Scientist: A tryptophan on a helix, with charged and nonpolar neighbours, marks the site in question. The target is a Ner winged helix-turn-helix DNA-binding domain-containing protein from Candidatus Competibacteraceae, and the binder is a nanobody.

Target sequence: MTTEPHSKNTNSRALWIKHQLERLGTSYAQIAREEGVSRQAVNKAVYAPYPKMERAIAKRLGLTAREIWPERYP

Starting nanobody: QVQLQESGGGLVQAGGSLRLSCTASGRTSSIVFAGWFRQAPGKEREFVATVLRRTGLTDYADSVKGRFTISRDNAKNTVYLQMNSLKPEDTAVYYCAAVGSARGRNAEDFDYWGQGTQVTVSS

How should I read the comparisons?

Colleague: All structures and outcomes here come from computation, not experiment. Each mutant is made from the best design so far and compared with it. Numbering runs sequentially along each chain, without an antibody scheme.

Scientist: What happens with F33Y in CDR1 and R54K in CDR2?

Colleague: The predicted effect is strongly positive. The starting nanobody has no reliable placement on the target, but now its Y33 lies against target W16 and hydrogen bonds to it, while its K54 forms a salt bridge with target E67. The added hydroxyl and the slimmer charged tip could each contribute. Both edits carry forward.

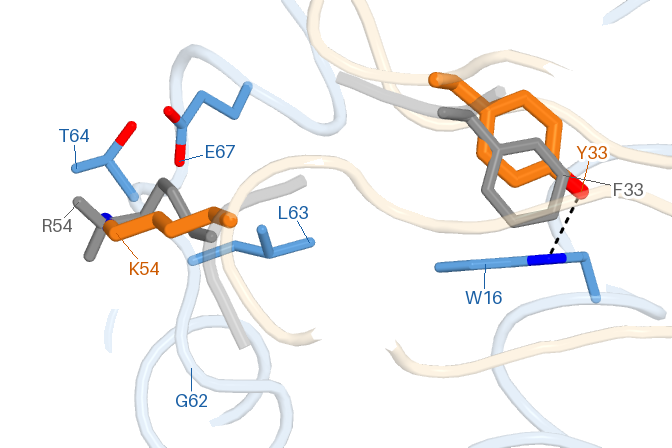
F33Y and R54K near target W16, L63 and E67, with old side chains gray, new ones orange and target residues blue. The close-ups each come from a single predicted structure, whose polar contacts are dashed; some don't hold up in repeat predictions, and the text doesn't count them.

Scientist: And L57D with D59L, both in CDR2?

Colleague: That swap is predicted to be very harmful and is dropped. Binder L57 rests on target Q20 and L24, and D59 grazes W16, Q20 and R23, whereas the mutant cannot be placed with confidence. A carboxylate probably suits L24 poorly, though D59L may share the blame.

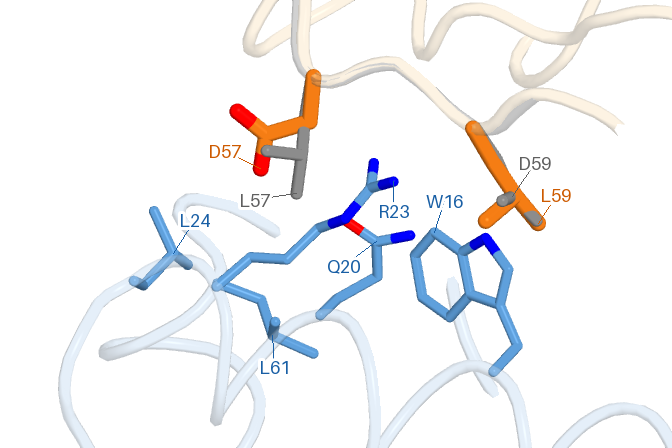
L57D and D59L, overlaid on the earlier pose, with target W16, Q20, R23 and L24.

Scientist: What about T58Q, between those positions?

Colleague: Its predicted effect is negative, so threonine stays. Either residue hydrogen bonds to target R23 through its backbone, leaving the difference unexplained by contacts.

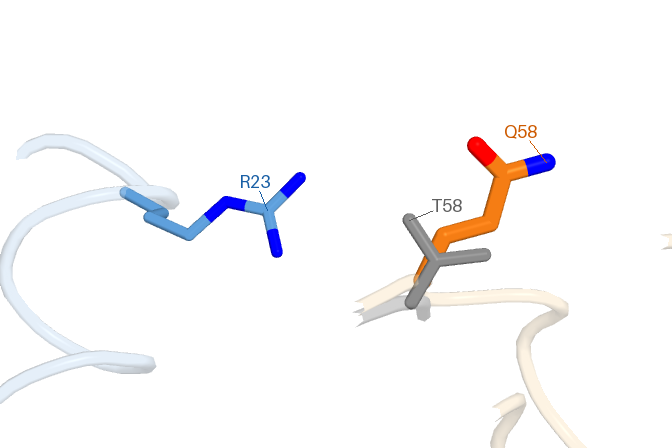
T58Q beside target R23.

Scientist: And an acid there, T58E?

Colleague: It is also predicted to be harmful and is set aside. The backbone bond to target R23 persists, but no salt bridge appears. An opposite charge nearby does not guarantee a pairing.

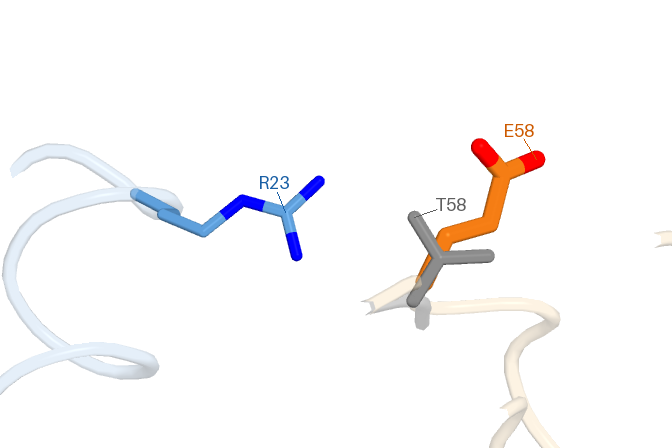
T58E beside target R23.

Scientist: How do Y33R, T55A, T58V and N106T fare, spread across all three CDRs?

Colleague: Together they have a large negative predicted effect, and none is kept. Beforehand, binder Y33 engages target W16, T55 lies on G62, the T58 backbone bonds to R23, and N106 brushes S12. Afterwards there is no dependable model of the complex, and no single edit can be blamed.

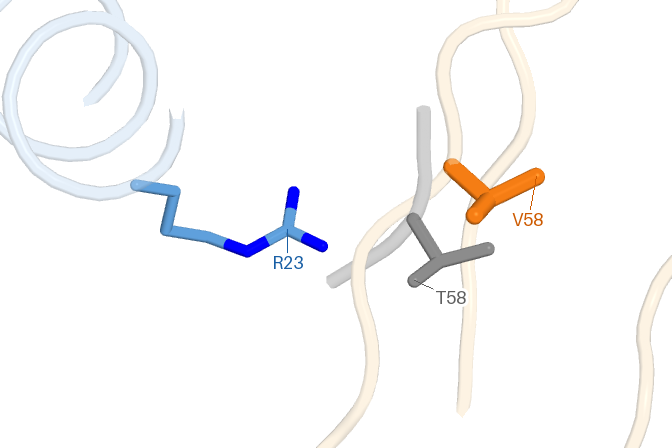
T58V with target R23.

Scientist: What does N106L in CDR3 do alone?

Colleague: It is predicted to be very helpful and joins the best design so far. Where asparagine hardly reaches target S12, leucine settles against K8, N9 and S12. These residues are polar, but their carbon atoms still offer a packing surface, which leucine probably covers better.

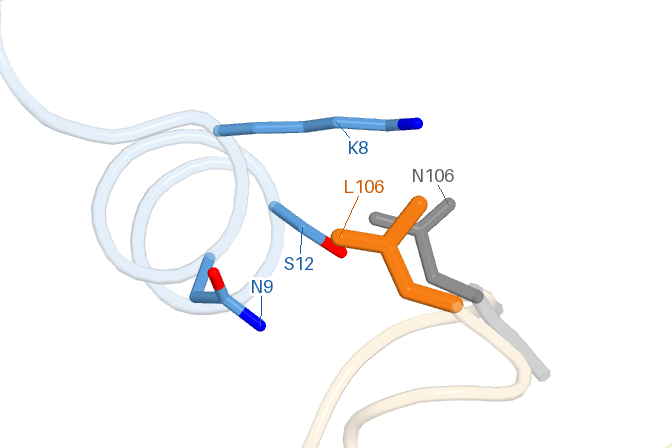
N106L beside target K8, N9 and S12.

Scientist: Suppose L52M in CDR2 comes with L106V.

Colleague: The predicted effect is strongly negative, so both leucines remain. Binder L52 sits against target W16 and L63, and L106 against K8, N9 and S12, but the mutant has no trustworthy docking position. Valine may be too short, or methionine may fit poorly.

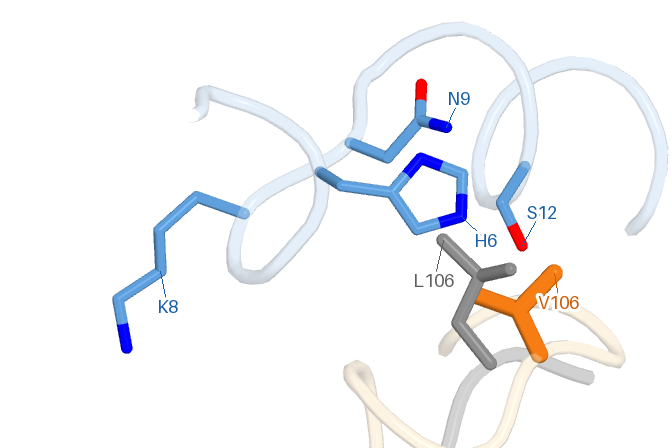
L106V with target H6, K8, N9 and S12.

Scientist: What of K54R, paired with S101G in CDR3?

Colleague: This pair is predicted to be very harmful and is discarded. Arginine keeps the salt bridge to target E67 but lacks lysine's hydrogen bond to the G62 backbone. Binder S101 packs against target P70, while glycine only skims E67 and P70. Elsewhere, binder R103 gains contact with P70 and D109 bonds to S12, but L106 leaves N9. Preserving the charge pair is evidently not enough.

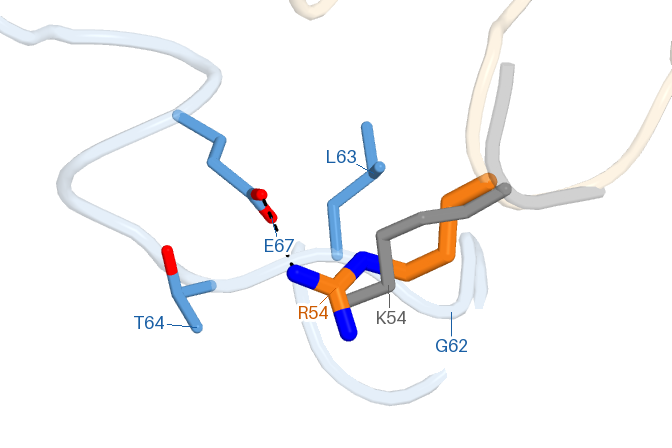
K54R near target G62, L63, T64 and E67.

Scientist: And L106V with E108L, both in CDR3?

Colleague: The effect is predicted to be sharply negative, and neither is adopted. Binder L106 covers target K8, N9 and S12, and E108 hydrogen bonds to N9, whereas the mutant's placement is uncertain. A leucine side chain cannot make that bond, although valine at 106 is also a suspect.

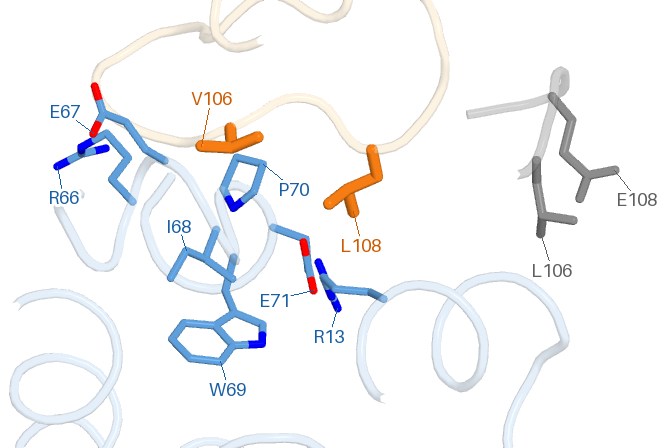
L106V and E108L, overlaid on the earlier pose, with target R13, E67, I68, P70 and E71.

Scientist: How about L52I, S101G, A102V and D109E together?

Colleague: They are predicted to be helpful, and all carry forward. In CDR3, V102 keeps alanine's packing against target W16 and I68 and its backbone bond with E67, and also reaches R13. Binder I52 holds W16 but gives up L63, which K54 and T55 now touch. Binder G101 only grazes E67, I68 and P70, and E109 stays against N9 while moving its hydrogen bond from N9 to S12. The bonds from binder Y33 and the R103 backbone to W16 disappear, as does L57's contact with L24.

Fuller packing by valine may outweigh these losses, but no edit is isolated. Since S101G is tolerated here, K54R looks the likelier problem in their earlier pairing.

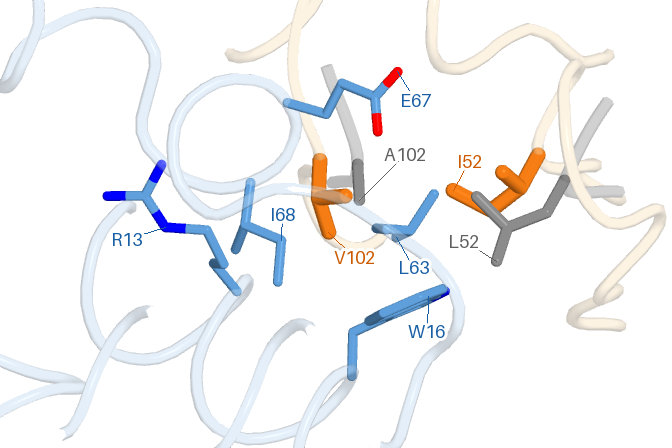
A102V and L52I among target R13, W16, L63, E67 and I68.

Scientist: What follows from Y33M with E109D?

Colleague: A positive predicted effect, making this the best design so far. Methionine lies against target W16 as tyrosine does, so a ring seems unnecessary at binder position 33. The restored D109 still rests on target N9 and hydrogen bonds to it instead of S12. Binder E108 gains a salt bridge with K8 and a hydrogen bond to N9, and V102 adds a backbone bond with I68. The shorter acid may help CDR3 settle, though methionine could matter too.

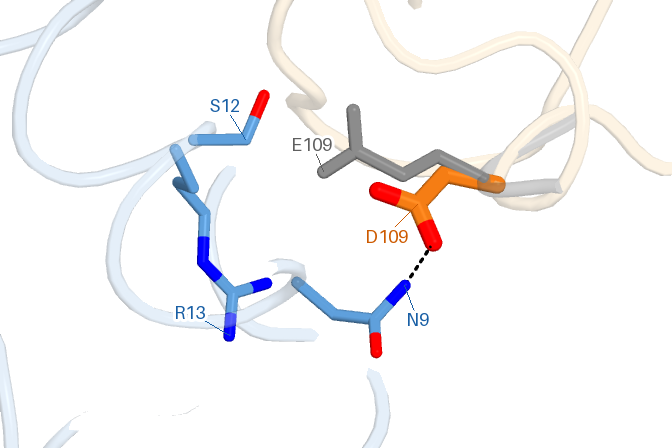
E109D beside target N9, S12 and R13.

Scientist: What does G104H do in CDR3?

Colleague: It is predicted to be very harmful, so glycine stays. Glycine lightly touches target S12, R13 and W16, while histidine packs against S12, L15 and W16 and hydrogen bonds with S12. However, binder V102 loses its backbone bond to I68, R105 its backbone bond to S12, and D59 its packing on W16. The added bulk probably displaces the loop, costing more than the local contacts repay.

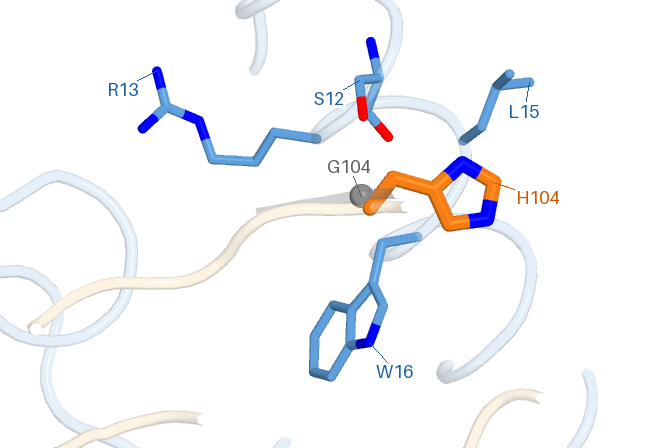
G104H with target S12, R13, L15 and W16.

Scientist: Consider V32S in CDR1 with R103W in CDR3.

Colleague: Their predicted effect is strongly negative, and both are dropped. Tryptophan removes a positive charge near target R13 and lies against K8, R13 and E71. But serine scarcely reaches target E67, where valine packs. Binder V102 also loses its R13 contact and its backbone bond with E67, and L106 leaves K8. Relieving a likely repulsion apparently cannot offset those losses, whichever edit causes them.

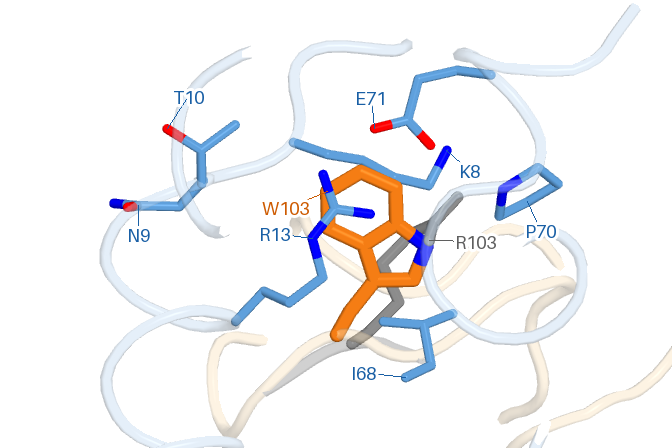
R103W near target K8, R13, P70 and E71.

Scientist: And T50V and L57Y in CDR2, with L106F and E108I?

Colleague: That combination is predicted to be highly harmful and is not kept. In the best design so far, T50 brushes target W16, L57 meets W16 and L24, L106 meets K8 and S12, and E108 bonds with K8 and N9. The mutant has no convincing arrangement on the target. Crowding by the rings and loss of the acid are both plausible causes.

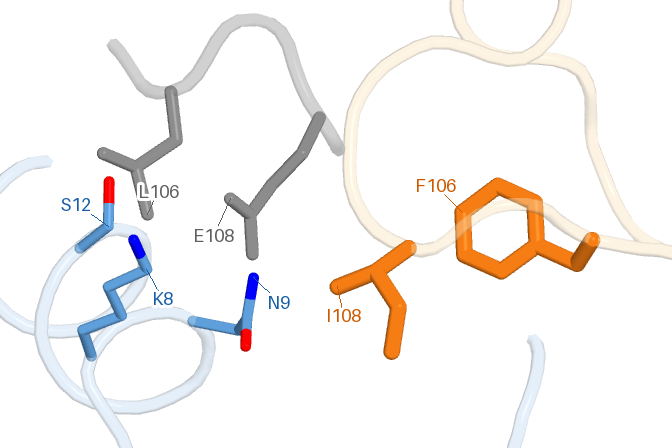
L106F and E108I, overlaid on the earlier pose, with target K8, N9 and S12.

Scientist: What about V32W with L106K?

Colleague: The predicted effect is heavily negative, so neither stays. Binder V32 rests on target E67 and L106 on K8 and S12, but no reliable complex emerges after the edits. Lysine might repel K8, and tryptophan might be too large for valine's space.

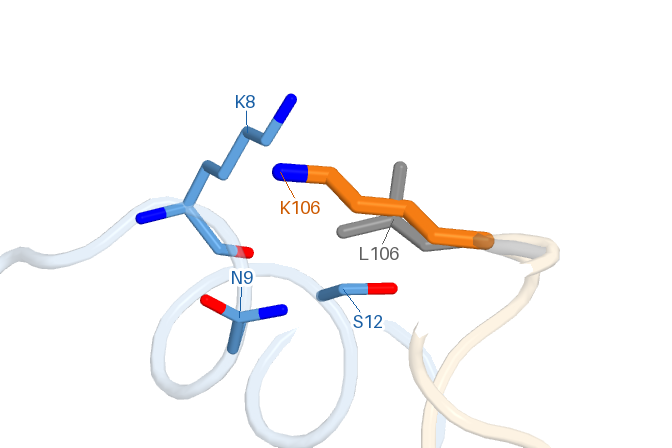
L106K, overlaid on the earlier pose, with target K8, N9 and S12.

Scientist: How does E108V fare by itself?

Colleague: It is predicted to be very harmful, and glutamate remains. Valine can supply neither the salt bridge to target K8 nor the side-chain hydrogen bond to N9, and the placement becomes uncertain. This single edit suggests that the acid anchors CDR3, consistent with the mutants containing E108L and E108I.

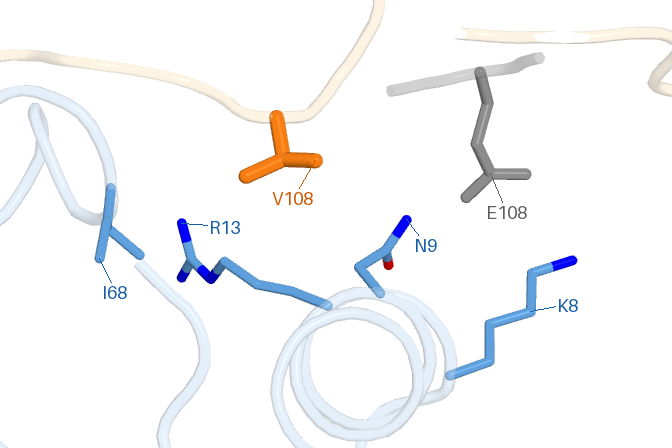
E108V, overlaid on the earlier pose, with target K8, N9, R13 and I68.

Scientist: And K54E with L57I in CDR2?

Colleague: A large negative effect is predicted, so both are left out. Binder K54 lies on target L63 and pairs with E67, whereas glutamate hardly contacts E67, probably because like charges repel. Isoleucine keeps target W16 but trades L24 for Q20, which may also matter. Farther away, binder E108 and D109 lose their hydrogen bonds to N9, D109 gains one to S12, and V102 loses its backbone bond with I68.

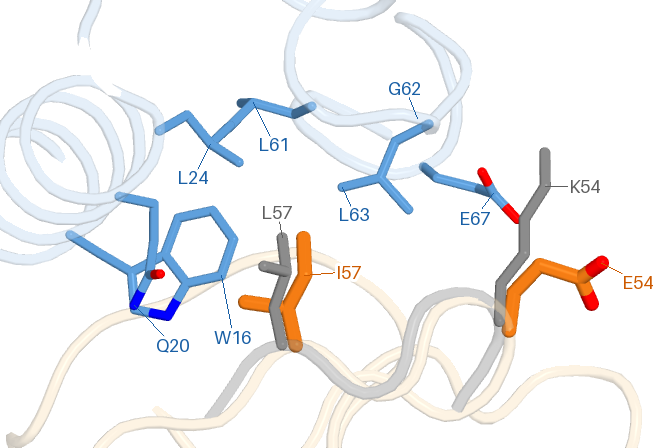
K54E and L57I with target W16, Q20, L24, L63 and E67.

Scientist: Which design comes out best overall?

Colleague: The one reached with Y33M and E109D. Relative to the start it carries F33M, L52I, R54K, S101G, A102V and N106L. Their combined predicted effect is strongly positive, and the interface is modelled with confidence.

Final nanobody: QVQLQESGGGLVQAGGSLRLSCTASGRTSSIVMAGWFRQAPGKEREFVATVIRKTGLTDYADSVKGRFTISRDNAKNTVYLQMNSLKPEDTAVYYCAAVGGVRGRLAEDFDYWGQGTQVTVSS

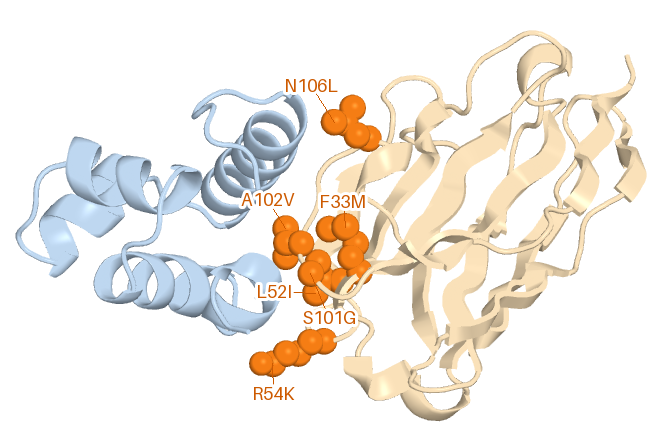
The whole final complex, with the target pale blue, the binder pale orange and side chains that differ from the start as orange spheres.

Scientist: So what does this target want from a binder?

Colleague: The predictions favor nonpolar side chains around target W16, here binder M33, I52, L57 and V102, with V102 also bonding backbone to backbone with target E67 and I68. Complementary charges flank that core: binder K54 pairs with target E67, and binder E108 with K8, while E108 and D109 both hydrogen bond to N9. Leucine at 106 covers target K8 and S12.

Single edits give the clearest support, favoring leucine at 106, glutamate at 108, glycine over histidine at 104, and threonine over glutamine or glutamate at 58. Combined edits argue more tentatively against acids at 54 or 57, arginine at 54, serine or tryptophan at 32, and valine, phenylalanine or lysine at 106. The predictions also disfavor bulky CDR3 residues that win local contacts while the loop loses its backbone hydrogen bonds.